How does a binder grip a helical patch where greasy side chains sit among polar and charged ones? It has to cover the leucine, alanine and phenylalanine while leaving the neighboring glutamines and arginines with water or a partner. That is the problem facing this nanobody against a DUF3489 domain-containing protein from Rhodobacterales. All structures here are computed, and every verdict on binding is a prediction from a modeled interface score.

Target: MTNTDIQTANGVSATKAVSPKTTRAAQLRQMLTRKSGATIAQIQLAFAWQPHTARAAISSLRKAGAVVERSDTPKGSVYRIVQEDVPQ

Starting nanobody, numbered sequentially: EVQLVESGGGLVRAGGSLRLSCAASLRSYGGVFNSAGWFRQDPGKEREFVAAIRISDGSTSYPDSVKGRFTISKDNARNAVYLQMNNLKPEDTAVYYCAVLFIYIYSGKIESYWGQGTQVTVSS

Structure prediction before any mutation:
Amino acid sequence: MTNTDIQTANGVSATKAVSPKTTRAAQLRQMLTRKSGATIAQIQLAFAWQPHTARAAISSLRKAGAVVERSDTPKGSVYRIVQEDVPQ
Amino acid sequence: EVQLVESGGGLVRAGGSLRLSCAASLRSYGGVFNSAGWFRQDPGKEREFVAAIRISDGSTSYPDSVKGRFTISKDNARNAVYLQMNNLKPEDTAVYYCAVLFIYIYSGKIESYWGQGTQVTVSS
Repeated sequence: MTNTDIQTANGVSATKAVSPKTTRAAQLRQMLTRKSGATIAQIQLAFAWQPHTARAAISSLRKAGAVVERSDTPKGSVYRIVQEDVPQ
Repeated sequence: EVQLVESGGGLVRAGGSLRLSCAASLRSYGGVFNSAGWFRQDPGKEREFVAAIRISDGSTSYPDSVKGRFTISKDNARNAVYLQMNNLKPEDTAVYYCAVLFIYIYSGKIESYWGQGTQVTVSS
């Protein structure tokens, strides 16, 4: 039996006090479902993302069927997922 | 309530270094810091992302414009976040703002808090 030289920091990184196992997309969806929504800056802070990454993630949620509303405020645009889809 | 105070800005020649500090004053219980970061803004322009650190695991992110020159770090004991800026360029001239993302445990409310900003000026 050959032990491959797995210098796995992966297991160590995964066992550090990291976020829940949910995907980043699921985490973003949960964040935007809150009544307050989130600005791009808040999303960037939450995920340590570039601004275009945050915008791309919102676009991906929209493509997956989420109704993401944008509201303009003095502090910037706030993105919020409008109520769960109503079946027709 | 969270208040943030930035310090460490100033005038420096190109190629020089500065270390920005952001001290958080926490006046309430019932929440956790999720993330902290630095943004910068030229007059008349949108705030530009500079650095972020996730508090739980220390993971960091930087745009290509500063990667390898800037380092964000945290000091949990002092409730502080730092930005080490090396090999500064005139393009780095801006007002630098620190920001934190705070999550209230019981309500689940997400709030961001921002400092007043500190000026960094890099001369040729």

At the outset, binder S35, F39, A99 and L101 gather around target L45, while CDR2 meets target A48.

What do N34F in CDR1 and K109R and S112D in CDR3 do together? Prediction: the mutant ranks higher and becomes the current lead. F34 rests against target A46, which the asparagine only grazed. D112 keeps serine's hydrogen bond to target Q42 and fits more closely against it, while position 109 makes no lasting contact either way. Better packing may explain the gain, but no single change can claim it.

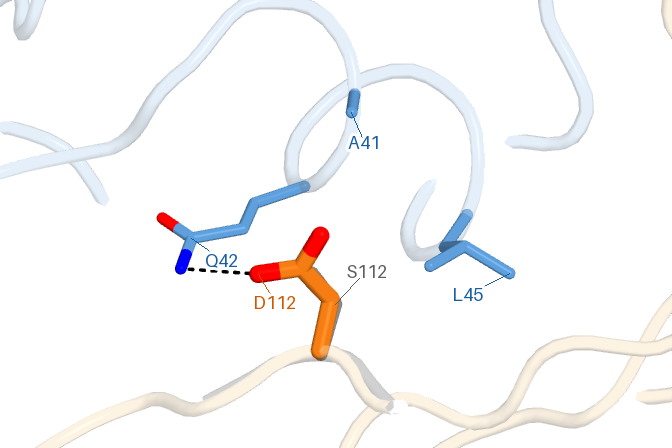
S112D beside target A41, Q42 and L45, with the old side chain gray, the new one orange and target residues blue. In every panel, a dashed line is a polar contact in that particular model; the description keeps to bonds found in a majority of the models.

How does G37S in CDR1 fare? Prediction: it ranks about level, so the current lead stays. Serine, like glycine, only brushes target L45, suggesting that a small side chain fits here without adding anything.

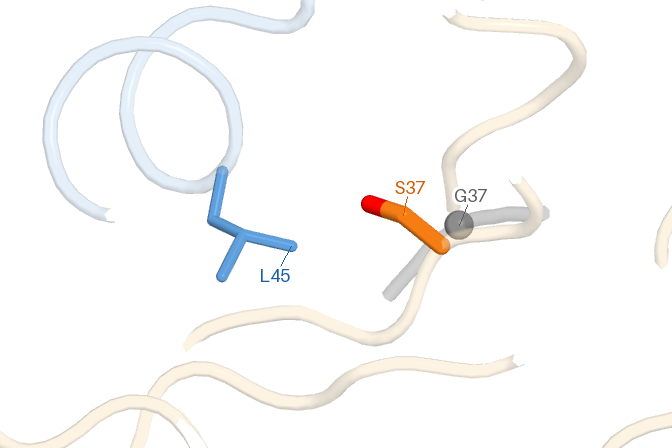
G37S beside target L45.

What about L101D in CDR3? Prediction: a much weaker binder is expected. Leucine lay against target Q42, L45 and A46, and with aspartate the model finds no reliable binding arrangement. Burying a charge on this largely nonpolar surface probably costs too much lost hydration.

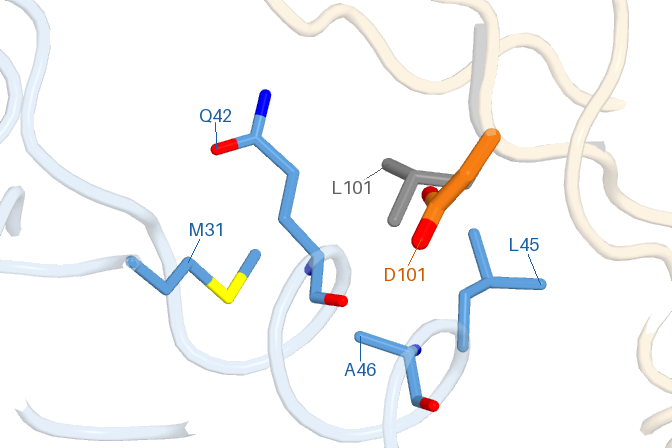
L101D with target M31, Q42, L45 and A46.

What happens with A52E in CDR2, plus I103D and D112Q in CDR3? Prediction: the mutant ranks far lower. A52 had nestled against target A48, D112 bonded to target Q42, and I103 had no persistent partner. No convincing complex emerges. Glutamate may suit the alanine contact poorly, though any of the three could be responsible.

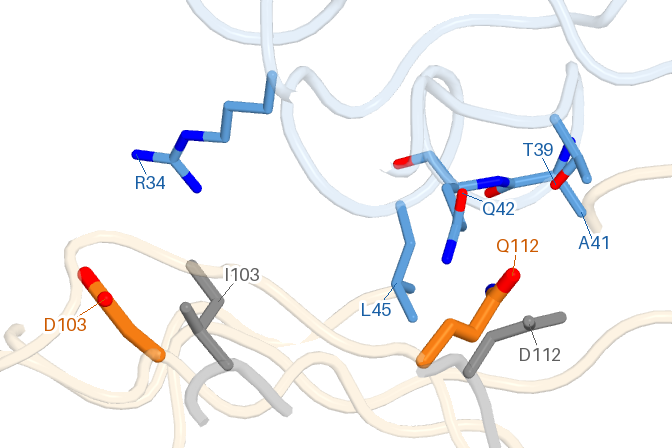
D112Q and I103D with target R34, A41, Q42 and L45.

And F34R and G37T in CDR1, with A99I in CDR3? Prediction: this combination is far inferior by the score. Binder F34 covered target A46, while A99 met target L45 and G37 skimmed it. The mutant cannot be placed reliably, perhaps because two branched side chains crowd L45, or because arginine replaces a nonpolar contact.

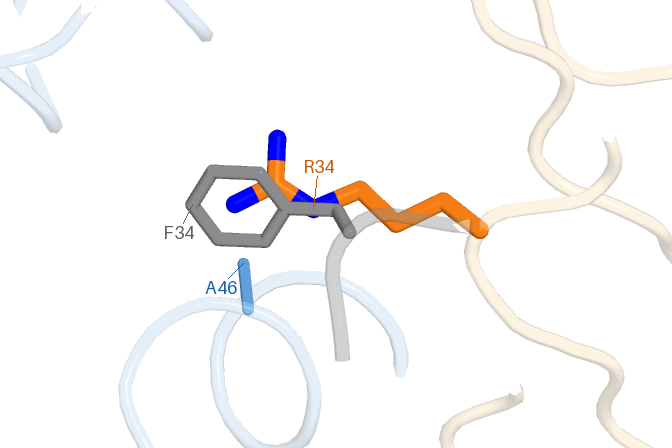
F34R beside target A46.

What does I103Q do alone? Prediction: it ranks lower. Neither side chain holds a steady contact, yet the binder shifts, and its R54 gains a hydrogen bond to target Q27. The contacts don't explain the loss; isoleucine might help shape CDR3.

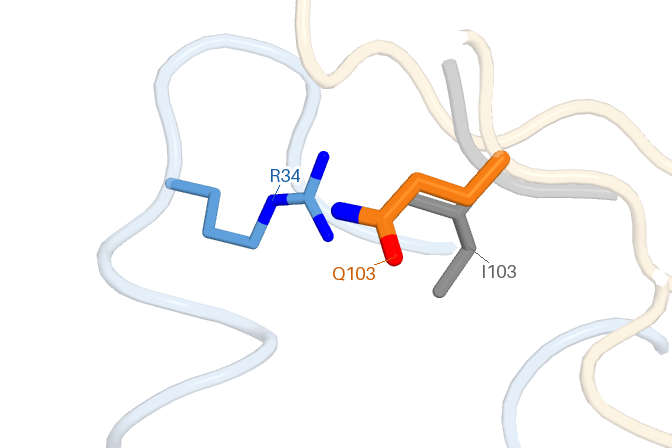
I103Q with target R34.

How about R54E in CDR2, with R109G and D112Y in CDR3? Prediction: binding is expected to be much weaker. Binder R54 sat near target R24, so reversing its charge looks attractive on paper. But tyrosine also replaces the aspartate bonded to target Q42, and glycine could loosen the loop, although R109 had no regular partner. Without a trustworthy modeled complex, these effects stay entangled.

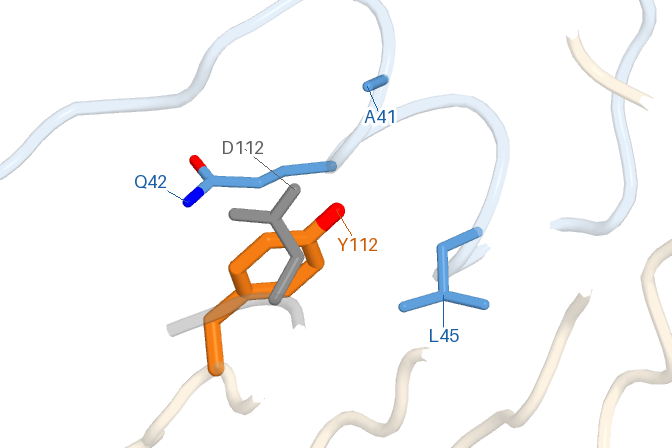
D112Y with target A41, Q42 and L45.

What follows from A36G in CDR1, with L101T and I110L in CDR3? Prediction: the mutant is superior by the score and takes over as the current lead. The binder repositions, bringing G36 just within reach of target L45. T101 keeps only target A46 of leucine's three partners. Position 110 trades side-chain contact with target M31 and R34 for target F47, and its backbone hydrogen bond moves from target Q42 to R34, which binder G108 releases.

Binder F34 now also reaches target Q27 and F47, and binder S35 settles against target A46. Covering the F47 ring plausibly helps, but the three changes share the credit.

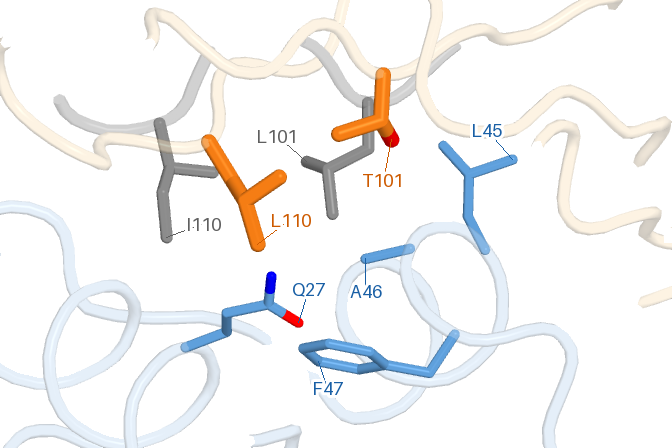
I110L and L101T with target Q27, L45, A46 and F47.

What does G37F do? Prediction: it ranks far lower. Glycine lay at the edge of target L45, and the phenylalanine mutant has no dependable placement. Since serine was tolerated earlier, the likely problem is too little room for a ring.

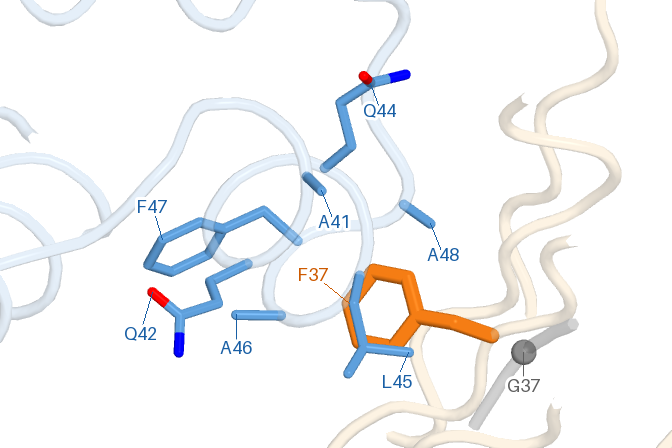
G37F with target L45 and its neighbors from A41 to A48.

How does T101I compare? Prediction: a weaker binder is expected. Isoleucine adds target L45 to threonine's A46 contact, but binder R54 loses a hydrogen bond to the backbone of target F47. Extra bulk here may disturb the fit elsewhere, so more nonpolar contact need not mean a better design.

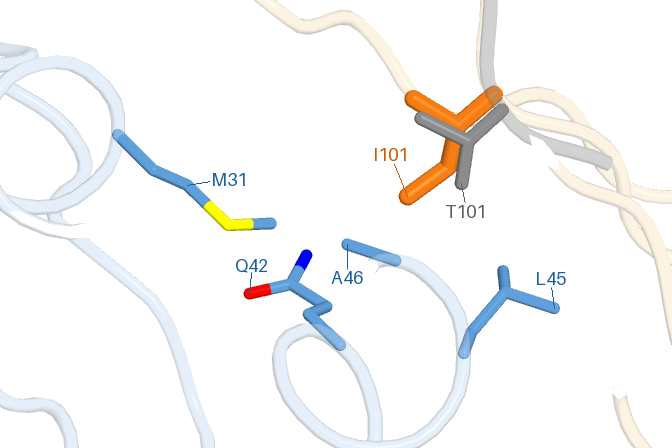
T101I with target M31, Q42, L45 and A46.

What of G36R in CDR1, with I53W and R54K in CDR2? Prediction: the mutant falls far lower in rank, and its position on the target is uncertain. G36 and I53 had only skimmed target L45 and A48, respectively, and may lack space for larger replacements. Lysine keeps the positive charge near target R24 but may not reproduce arginine's packing and backbone bond with target F47.

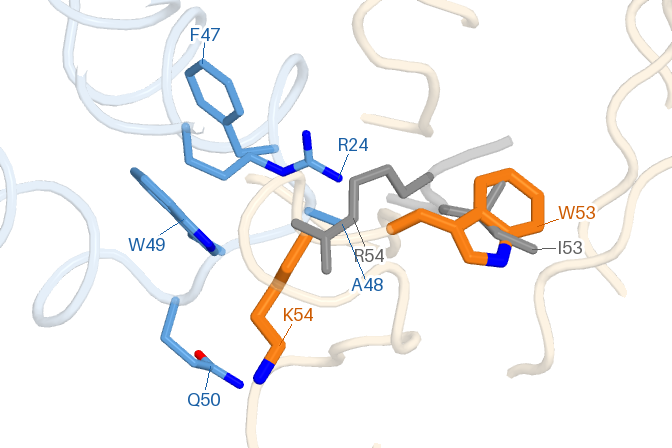
R54K and I53W with target R24, F47, A48, W49 and Q50.

Where do S61Y in CDR2 and I103S and D112E in CDR3 leave the design? Prediction: far inferior by the score. Y61 lies along target A48, W49 and Q50, but serine's hydrogen bond to the Q50 backbone disappears, as does that of binder Y62. E112 keeps target Q42 and reaches L45, yet lacks the salt bridge that D112 now makes with target R34. S103 loses a faint touch on target Q27.

Elsewhere, binder F49 gains target L45 while binder T101 leaves target A46. The added packing apparently cannot repay what is lost.

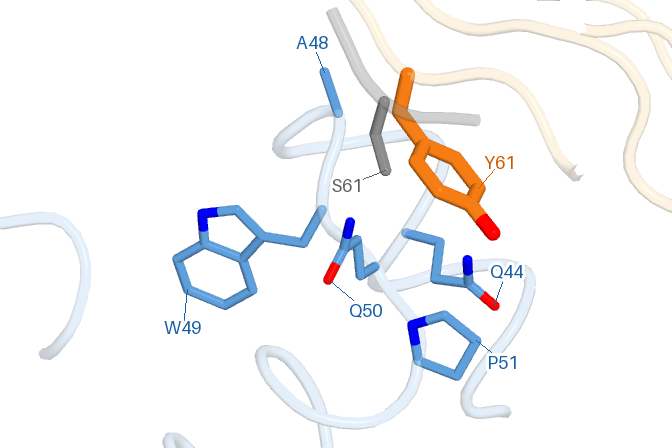
S61Y with target Q44, A48, W49, Q50 and P51.

What does S56D in CDR2 do? Prediction: it is expected to be a stronger binder and becomes the current lead. Neither serine nor aspartate holds a lasting target contact, so direct interactions don't explain this. One possibility is that added negative charge eases the repulsion between binder R54 and target R24.

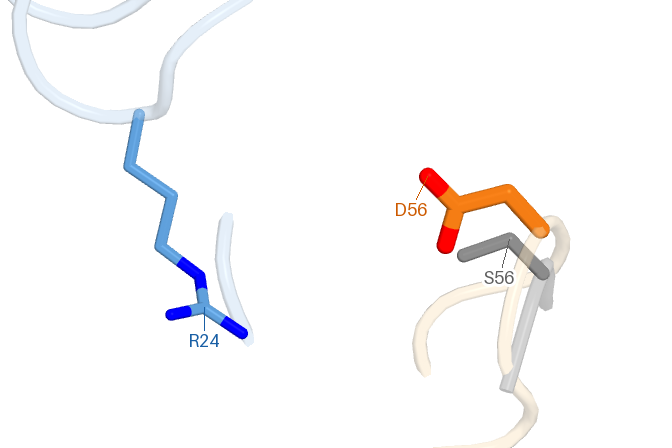
S56D with target R24.

How do S35M in CDR1 and R54W and S59L in CDR2 fare together? Prediction: they rank far lower, with no credible complex. Binder S35 hydrogen-bonded to the backbone of target L45 and A46, which methionine's side chain cannot replicate. R54 leaned on target F47, and S59 grazed target A48. Lost bonds and added bulk are both plausible causes.

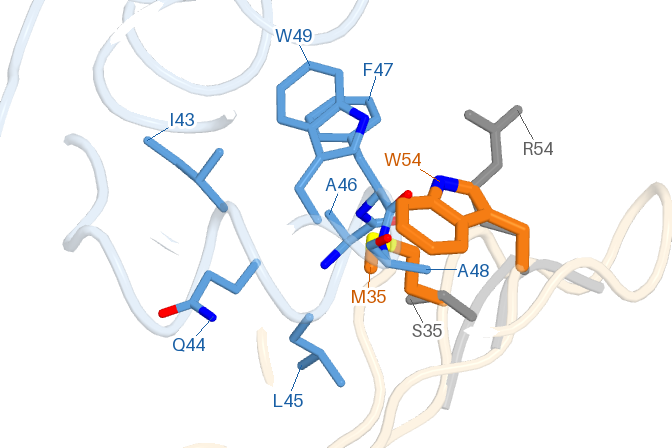
R54W and S35M with the target stretch from I43 to W49.

What about S59A and S61R in CDR2, with I103E in CDR3? Prediction: a much weaker binder is expected. Positions 59 and 103 still just brush target A48 and Q27, respectively. R61 spreads across target A48, W49 and Q50 but gives up serine's hydrogen bond to Q50. That loss may matter, though replacing I103 was also costly on its own.

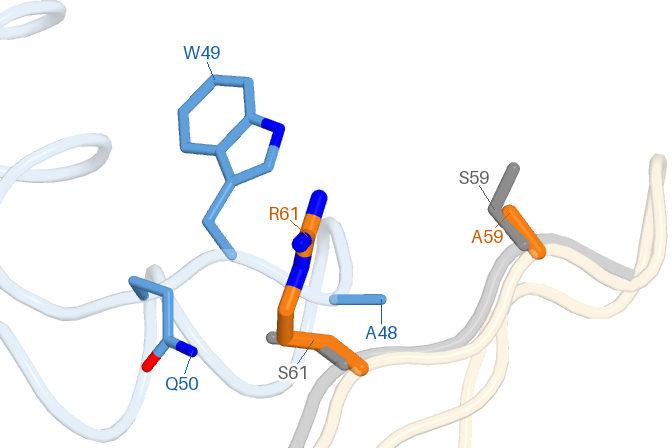
S61R and S59A with target A48, W49 and Q50.

What comes of G36S in CDR1, with L110E and D112T in CDR3? Prediction: the mutant ranks far lower. S36 stays at the fringe of target L45. E110 gives up leucine's packing with target Q27 and F47 and its backbone bond to target R34, merely skimming M31 and R34. T112 still touches target Q42 but loses both that hydrogen bond and the R34 salt bridge.

As the binder shifts, its A52 gains target L45, but its F34 leaves target Q27 and F47, and its S61 loses the bond to target Q50. Uncovering F47 while breaking polar links probably accounts for the drop.

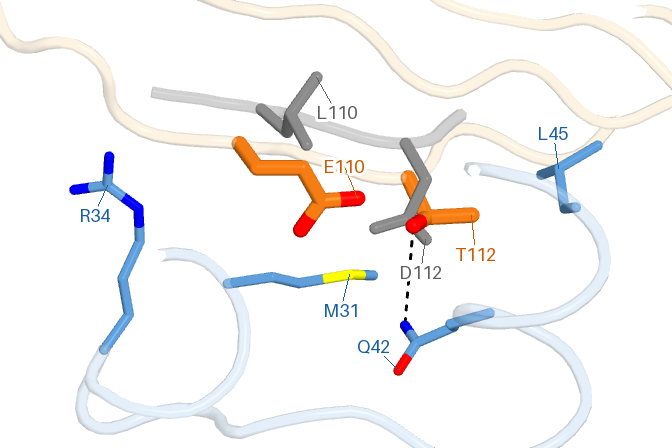
L110E and D112T with target M31, R34, Q42 and L45.

The best design overall carries N34F, A36G, S56D, L101T, K109R, I110L and S112D. It ranks far higher than the start, and its interface is predicted with confidence.

Final nanobody: EVQLVESGGGLVRAGGSLRLSCAASLRSYGGVFFSGGWFRQDPGKEREFVAAIRIDDGSTSYPDSVKGRFTISKDNARNAVYLQMNNLKPEDTAVYYCAVTFIYIYSGRLEDYWGQGTQVTVSS

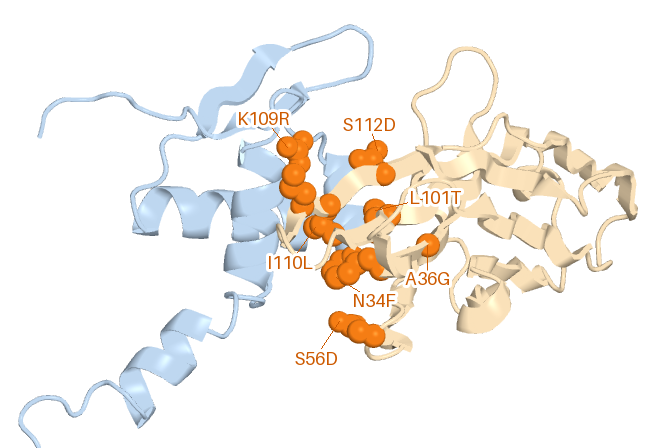
The whole final complex, with the target pale blue, the binder pale orange and side chains that differ from the start as orange spheres.

So what does this target want? The predictions favor nonpolar cover for its L45, A46 and F47. Binder F39, A99 and W114 surround L45, a compact T101 meets L45 and A46, and F34 and L110 cover F47, joined by R54.

Around that core, they favor short polar side chains: binder S35 bonding to the target's L45 and A46 backbone, S61 to target Q50, and D112 to target Q42 and R34. Acids suit the arginine rim, where binder D57 pairs with target R24 and binder E111 with target R34. An aspartate at binder position 56 helps without steady contact.

The predictions argue against aspartate or isoleucine at binder position 101, a ring at 37, and a polar replacement for I103. Bulk at 35, 36 or 61 and charge at 110 also look risky, although those changes were only tried in combination.